# Fitting a minibinder to a YlxR family protein

A nonpolar surface bordered by charges poses a double problem: a partner must shield the oily side chains from water while leaving the charged ones solvated or paired. The YlxR family protein of Candidatus Entotheonella palauensis presented such a site, with aromatic and aliphatic residues on its helices and strands, and arginines and carboxylates nearby.

Target sequence: MGMILSDRMNHKHKPVKRARRLPERTCIGCRTHRQTRELLRLACTPQGEVFTDGFGRGPGRGAYVCFDATCIRKALHPSKLKAAFKQPVMVPSESSVQEVAVQALRMRLGSYLSMAQKAGVAISGAVPLQRALAQRRIAFLVLAEDIAAARAQAYDAWCQQQDIPWLTLFSKADLGRLLGKSSRSAVGLTQMR

The binder was a 63-residue miniprotein with an N-terminal loop and two helices.

Starting sequence: MLRLSLSSSSSSSFSEEEILYQEALNASMMEALKDEAPGDGDIRTVIPRAFRKTAEELASVLR

Folding the sequences together gives this model.
């Protein structure tokens, strides 16, 4: 009956699941406090090479900067980075940090499109999308990078008339794949009450 | 109002590895959204809001 010796490791806790405050960090560019996922993470090798950790999951000490061109520029000073990493550093170029930030945000946008489709808040296909636009049910429009110019102009007219924000992102093939569909020229996100 | 047209010459199609990573990222991001909105936040509202915020961040990086 060896279970007596282990019982105090086994059943002590009924876990009380309370929502915790999510982790926050300070942007080294503007000093604003934000949740960690609202910030681009910079990391440093033992040799002092600072690099951009676009996924934010790497080990070690991080320095954090807003997804903002001005904050990125302000963050890339040797004295700030030396203080953050507690060693001399080699400062990366602004463009290299920007490129990783852009790719990280593109990946997140793609994930949100896939999630939106599964949640029933993404509309695609020319007829369903135009119907939803006519019904004023579209809150955001994504256009494929390789959309035909005439179709882009038609969507732009809808967006101007209804003040709908839009961006161009991904090829038609990639939009289709993100939605589990064939190629898609455009995707609309609906607004729920 | 956000209106952002990226040049197609600077875009890239996702590789097979990026596609697989995207699928893992989807699960992780859904968990993060649930944690960030404790209680009964409706994912149908939260997802489009997160998309819009992320699109604004992209515009801010490119500005």
């Amino acid at each position: 009956m060896g279970m007596i010796l282990s019982d105090r490791m086994n059943h002590k806790h009924k876990p009380v699941k309370r929502a915790r405050r999510l982790p926050e960090r300070t942007c080294i560019g503007c000093r604003t406090h934000r949740q960690t996922r609202e910030l681009l993470r910079l990391a440093c090798t033992p040799q002092g090479e600072v690099f951009t950790d676009g996924f934010g999951r790497g080990p070690g000490r991080g320095a954090y900067v807003c997804f903002d061109a001005t904050c990125i520029r302000k963050a890339l000073h040797p004295s700030k980075l030396k203080a953050a990493f507690k060693q001399p550093v080699m400062v990366p170029s602004e463009s290299s940090v920007q490129e990783v930030a852009v790719q990280a945000l593109r990946m997140r946008l793609g994930s949100y499109l896939s999630m939106a489709q599964k949640a029933g808040v993404a509309i695609s296909g020319a007829v369903p999308l135009q119907r939803a636009l006519a019904q004023r049910r579209i809150a955001f429009l994504v256009l494929a990078e390789d959309i035909a110019a005439a179709r882009a102009q038609a969507y732009d007219a809808w967006c101007q008339q209804q003040d709908i924000p839009w961006l161009t992102l991904f090829s038609k093939a990639d939009l289709g794949r993100l939605l589990g569909k064939s190629s898609r020229s455009a995707v609309g996100l609906t607004q729920m009450r | 109002m956000l209106r952002l047209s990226l040049s197609s010459s600077s875009s890239s199609s996702f590789s097979e590895e990026e596609i697989l990573y995207q699928e893992a990222l989807n699960a992780s991001m859904m968990e993060a959204l649930k944690d960030e909105a404790p209680g009964d936040g409706d994912i149908r509202t939260v997802i489009p809001r997160a998309f819009r915020k992320t699109a604004e961040e992209l515009a801010s990086v490119l500005r």

No experimental data stand behind this account; structures and binding outcomes alike were predictions. A script chose the swaps, making each variant from the best design so far, the incumbent.

## 1. Y21->Q + I47->V + A50->I + V61->I

In binder helix 1, Y21 touched target F55 and M107. In helix 2, I47 met target M115 and A116, A50 met target Y112, and V61 lay against target F67, Q98 and A101. When these swaps were introduced, predicted binding was essentially unchanged.

Q21 still reached target F55, and the aliphatic replacements stayed on roughly the same patches, suggesting some latitude in size. The starting design remained the incumbent.

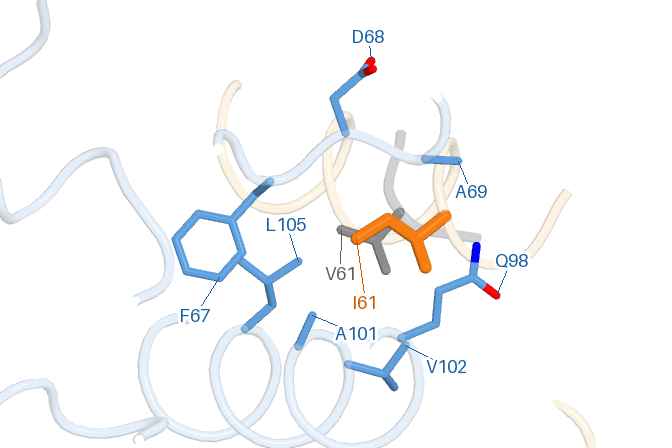
V61->I near target F67, Q98 and A101, with the old side chain gray, the new one orange and target residues blue. In every panel, a dashed line is a polar contact in that particular model; the text goes by what most predictions agree on, which may be fewer bonds.

## 2. M1->L + I19->R

The binder's terminal M1 rested on target D163, I164 and P165, and I19 in helix 1 on target R177. The swaps left computed binding unchanged and were not kept.

L1 preserved the contacts. R19 brought a like charge beside target R177, a repulsion that water may have screened.

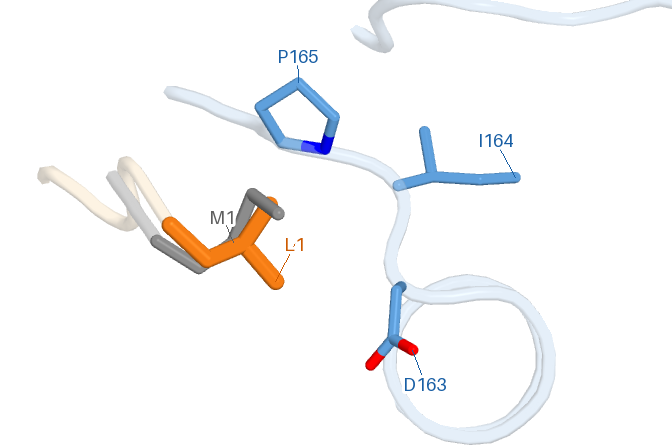
M1->L beside target D163, I164 and P165.

## 3. F51->H + R52->P + A55->R + S60->R

In binder helix 2, F51 occupied a pocket of target L109, Y112, L113, F140, V142 and L189. Binder R52 and A55 touched target F140, while S60 met target D68 and A69. Predicted affinity fell far below the incumbent's.

No reliable pose emerged. A polar ring in the pocket, a helix-breaking proline and a bulky arginine replacing alanine were all plausible causes.

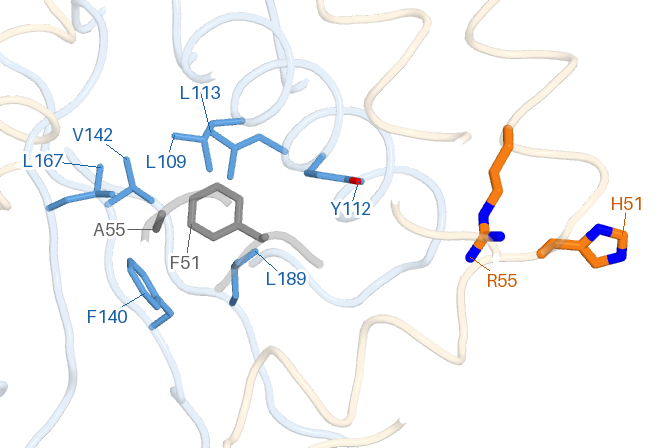
F51->H + A55->R laid onto the earlier pose, among target L109, Y112, F140 and V142.

## 4. E57->R + S60->E

Late in helix 2, binder E57 lay on target F67 and L105, and S60 on target D68. According to the prediction, this variant bound no differently from the incumbent, which stayed.

R57 approached target R108 and E60 target D68, both like-charge pairings. The packing and the backbone hydrogen bond to target A69 survived, and probably mattered more than charge.

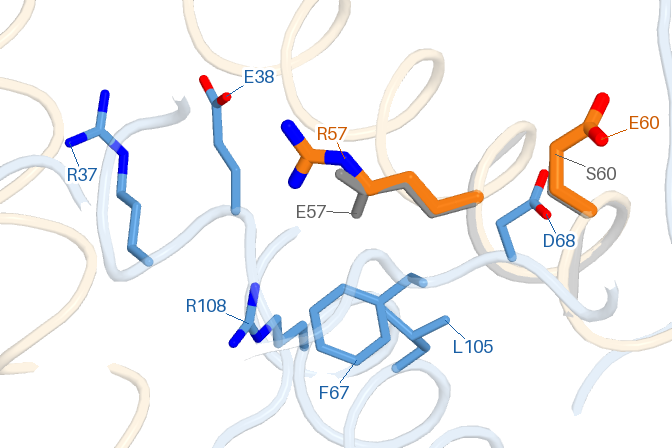
E57->R + S60->E near target F67, D68, L105 and R108.

## 5. N26->Q + A32->I + E36->S + F51->Y

In helix 1, binder N26 hydrogen-bonded to target S111 and A32 grazed target R37. E36, in the connecting loop, formed a salt bridge with that arginine, and F51 filled the pocket. When the swaps were introduced, predicted binding was greatly weakened.

The binder could not be placed with confidence. Tyrosine's hydroxyl may have lacked room or a partner in the pocket, though the other swaps could have contributed.

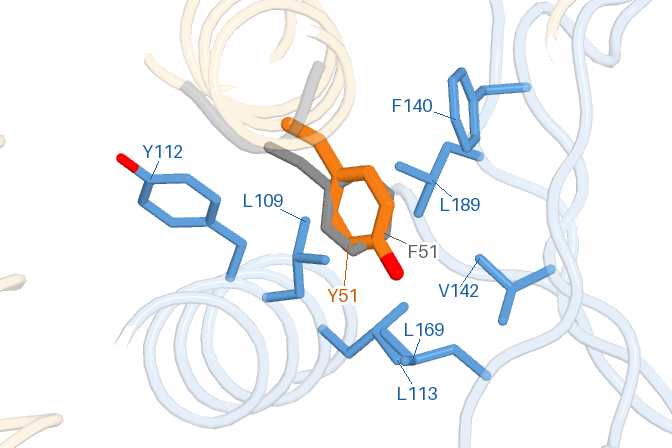
F51->Y among target L109, Y112, L113, F140 and L189.

## 6. F14->S + I19->L + L33->F + R52->W

Along binder helix 1, F14 contacted target M107, F170, D174 and L178, I19 met target R177, and L33 met target Y112. Binder R52 leaned on target F140. The swaps left modelled binding unchanged and were dropped.

The pose shifted. S14 made no lasting contact, whereas F33 added target M115 and W52 spread over target M9, F140, P165, L167 and M192. Gains and losses may have cancelled.

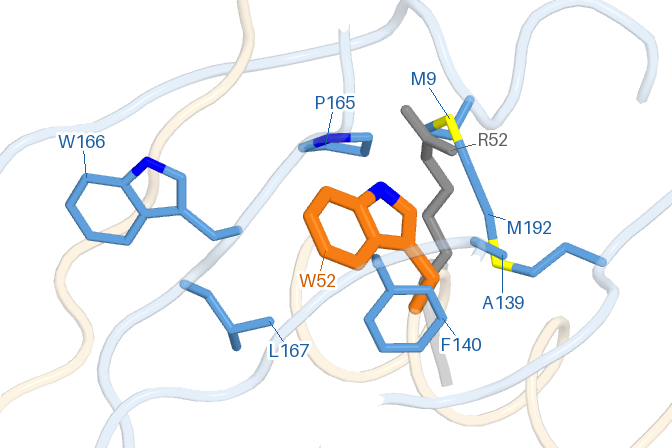
R52->W against target M9, F140, P165, L167 and M192.

## 7. S10->F + P48->V

S10, in the binder's N-terminal loop, had no stable partner, and P48 in helix 2 touched target V121. Predicted affinity increased, and this variant became the incumbent.

F10 settled against target Q98, E99 and V102, while V48 retained target V121. The loop also gained contacts with target L169 and R106. The ring may have anchored the loop, or removing proline may have steadied the helix; neither swap was tested alone.

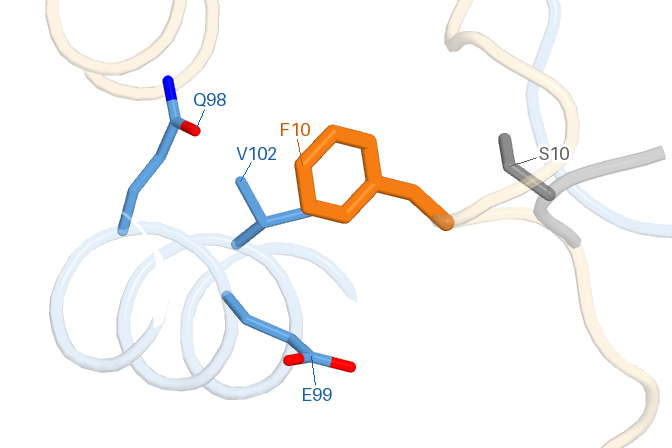
S10->F beside target Q98, E99 and V102.

## 8. M1->V + I19->T + M29->L + D35->A

Binder M1 and I19 had rested near target P165 and R177, respectively. In helix 1, M29 touched target R108, S111, Y112 and M115, and D35 brushed target A19. The variant was predicted to bind no differently from the incumbent and was set aside.

L29 kept its neighbours except target S111, T19 only grazed target R177, and A35 lay free. The lost contacts were apparently peripheral.

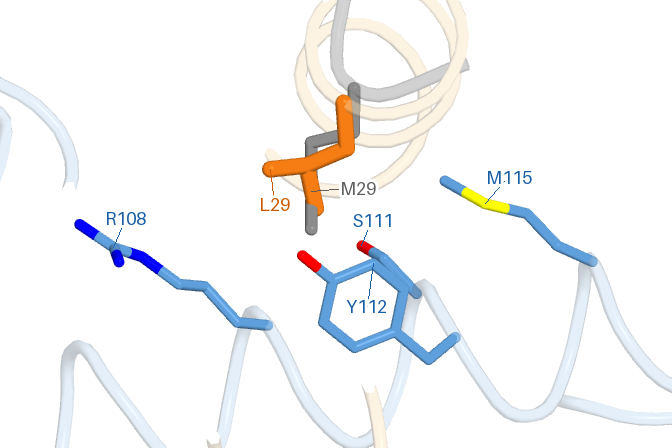
M29->L near target R108, S111, Y112 and M115.

## 9. Y21->E + N26->K + M29->L + T45->R

Binder Y21 rested on target F55, N26 hydrogen-bonded to target S111, and M29 covered the patch around target Y112. In helix 2, T45 skimmed target M192. When these swaps were introduced, predicted binding improved, and all were carried forward.

In a shifted pose, E21 formed salt bridges with target R57 and R108, and the unchanged binder E17 engaged target F55 and R57. K26 lay on target M115, L29 on target Y112 and R45 on target M192, while binder M1 let go. Pairing carboxylates with arginines was a likely source of the gain, although no swap was isolated.

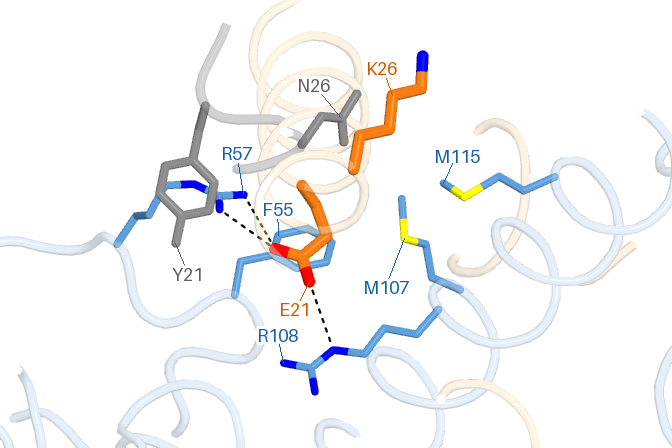
Y21->E + N26->K near target F55, R57, R108 and M115, with the old binder laid onto the new pose.

## 10. S11->G + Q22->I

Binder S11, in the loop, had no steady partner, and Q22 in helix 1 touched target M107. The swaps weakened predicted binding.

I22 lay on target M115 in an altered pose, and binder E17 and E21 left target F55. Isoleucine may have drawn the helix toward a different nonpolar patch, or glycine may have loosened the loop.

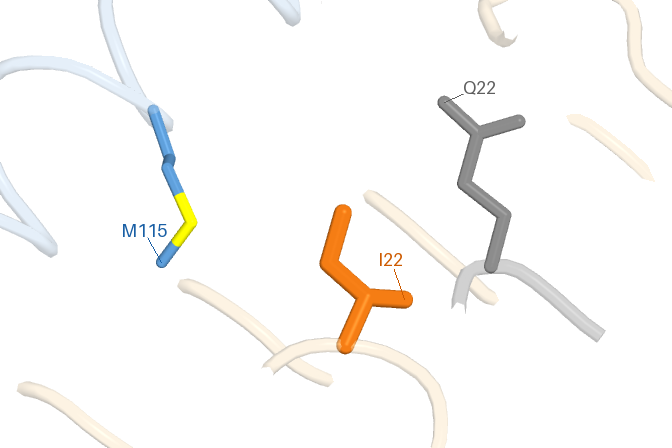
Q22->I beside target M115, with the old binder laid onto the new pose.

## 11. A27->G + S60->E

Binder A27 in helix 1 made no persistent contact, while S60 touched target D68. Computed affinity matched that of the incumbent, which was retained.

As in variant 4, E60 sat near a like charge yet kept its hydrogen bond to target A69. That bond joined two backbones, which probably explained the tolerance.

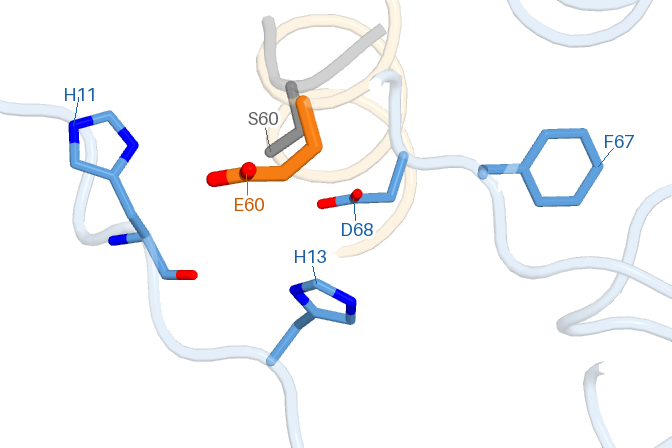
S60->E near target F67 and D68.

## 12. L6->P + V61->N

Binder L6, in the loop, had no regular contact. V61 nestled against target F67, Q98 and A101, with a backbone hydrogen bond to that glutamine. According to the prediction, this variant bound worse than the incumbent.

P6 stayed free, N61 only skimmed the surface, and the pose moved, separating binder E17 from target F55 and R57. Since isoleucine had been tolerated in variant 1, position 61 seemed to need a nonpolar side chain, though proline could have shared the blame.

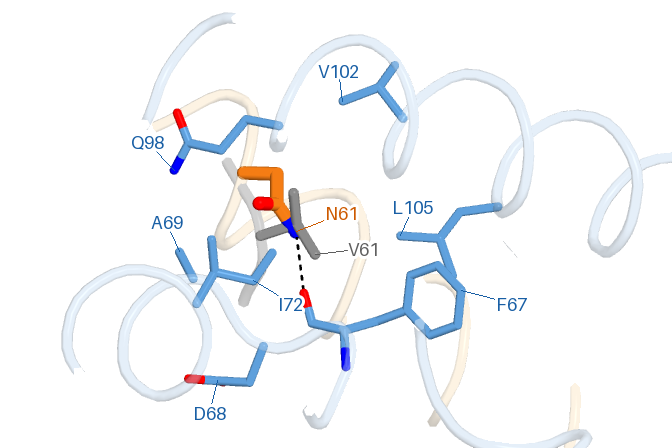
V61->N among target F67, I72, Q98 and V102.

## 13. L6->Y + D35->P + F51->H + S60->N

Binder L6 and D35 lacked steady partners, F51 sat in the pocket, and S60 adjoined target D68. When the swaps were introduced, modelled binding was severely weakened.

No dependable pose remained. Burying histidine's polar nitrogens was again a plausible cost, here confounded by a proline in helix 1.

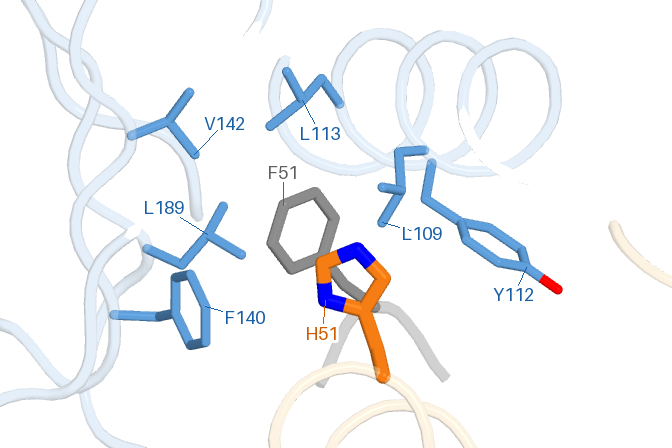
F51->H laid onto the earlier pose, among target L109, Y112, F140 and L189.

## 14. E17->M + K26->A + R44->H + F51->H

Binder E17 paired with target R57, and K26 lay on target M115. In helix 2, R44 touched target V121 and M192, and F51 held the pocket. The swaps sharply weakened predicted binding.

The complex had no trustworthy arrangement. Losing the salt bridge may have hurt, but every variant replacing F51 had fared this way, with or without a new proline, which implicated the pocket.

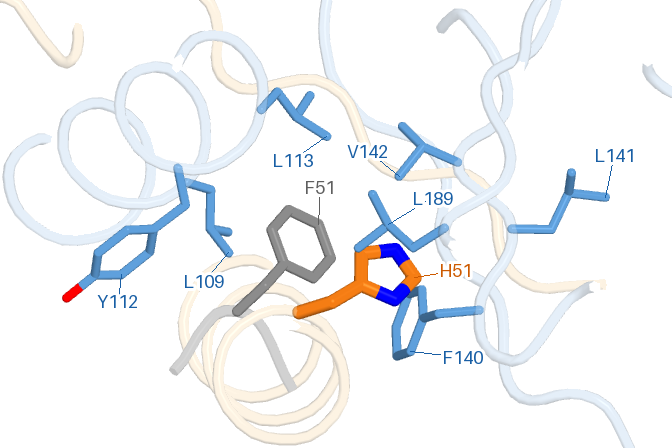
F51->H laid onto the earlier pose, surrounded by target Y112, L113, F140 and V142.

## 15. L4->Q + K26->N

L4, in the binder's loop, touched target Q103, and K26 touched target M115. Predicted affinity decreased relative to the incumbent.

N26 regained its hydrogen bond to target S111, and the binder's N-terminus paired with the backbone of target W166 and T168. Binder E17 lost target F55 and R57. This partial return to the starting pose apparently cost more than it recovered.

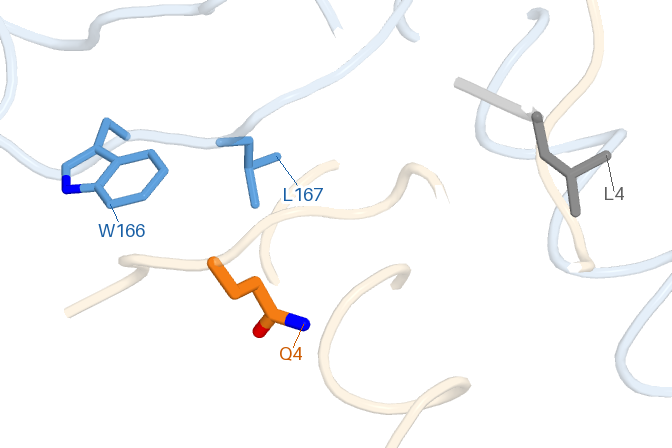
L4->Q near target W166 and L167, with the old binder laid onto the new pose.

## 16. L4->E + R44->M + I47->N + E57->A

Binder L4 met target Q103. Along helix 2, R44 touched target V121 and M192, I47 target M115 and A116, and E57 target F67 and L105. The variant was predicted to bind worse than the incumbent.

E4 bonded through its backbone to target W166 and T168, and M44 added target A119. However, N47 lost target M115, A57 lost target F67, and binder E17 again disengaged as the pose shifted. Thinner packing and the broken salt bridge were both credible causes.

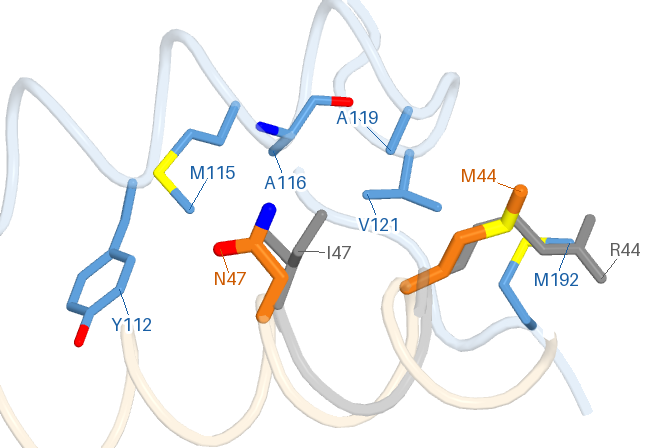
R44->M + I47->N near target M115, A116, V121 and M192.

## The final design and the target's preferences

The best design was variant 9, predicted to bind better than the start. It carried S10->F + P48->V from variant 7, together with Y21->E + N26->K + M29->L + T45->R.

Final sequence: MLRLSLSSSFSSSFSEEEILEQEALKASLMEALKDEAPGDGDIRRVIVRAFRKTAEELASVLR

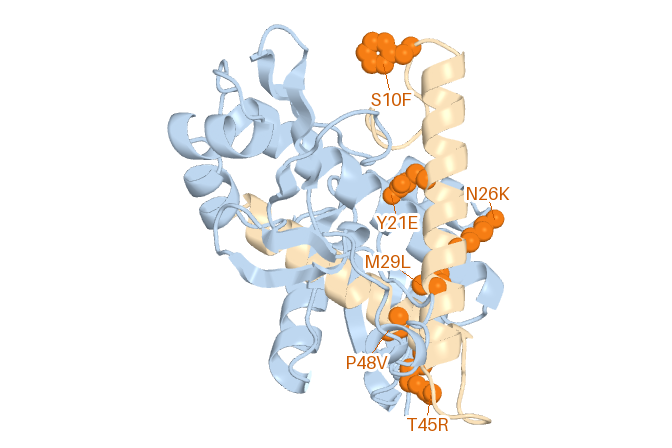
The final complex, with the target pale blue, the binder pale orange and side chains differing from the start as orange spheres.

The predictions favored a nonpolar face on binder helix 2, centred on phenylalanine at 51 in the pocket around target Y112 and F140. Aliphatic residues suited 47 and 61, while binder T54, L58 and L62 extended the packing but were never varied. Binder F10 made no steady contact in the final pose, so its lasting role was unclear.

On helix 1, the favored arrangement placed glutamates at 17 and 21 by target F55 and R57, with the latter also reaching target R108. Lysine at 26 lay on target M115 and leucine at 29 on target Y112. Binder positions 19, 57 and 60 tolerated changes of charge.

Because swaps always came in groups, the cautions remained inferences. The predictions disfavored histidine or tyrosine at 51, asparagine at 47 or 61, and changes that pulled binder E17 away from target F55 and R57, even when new contacts formed elsewhere.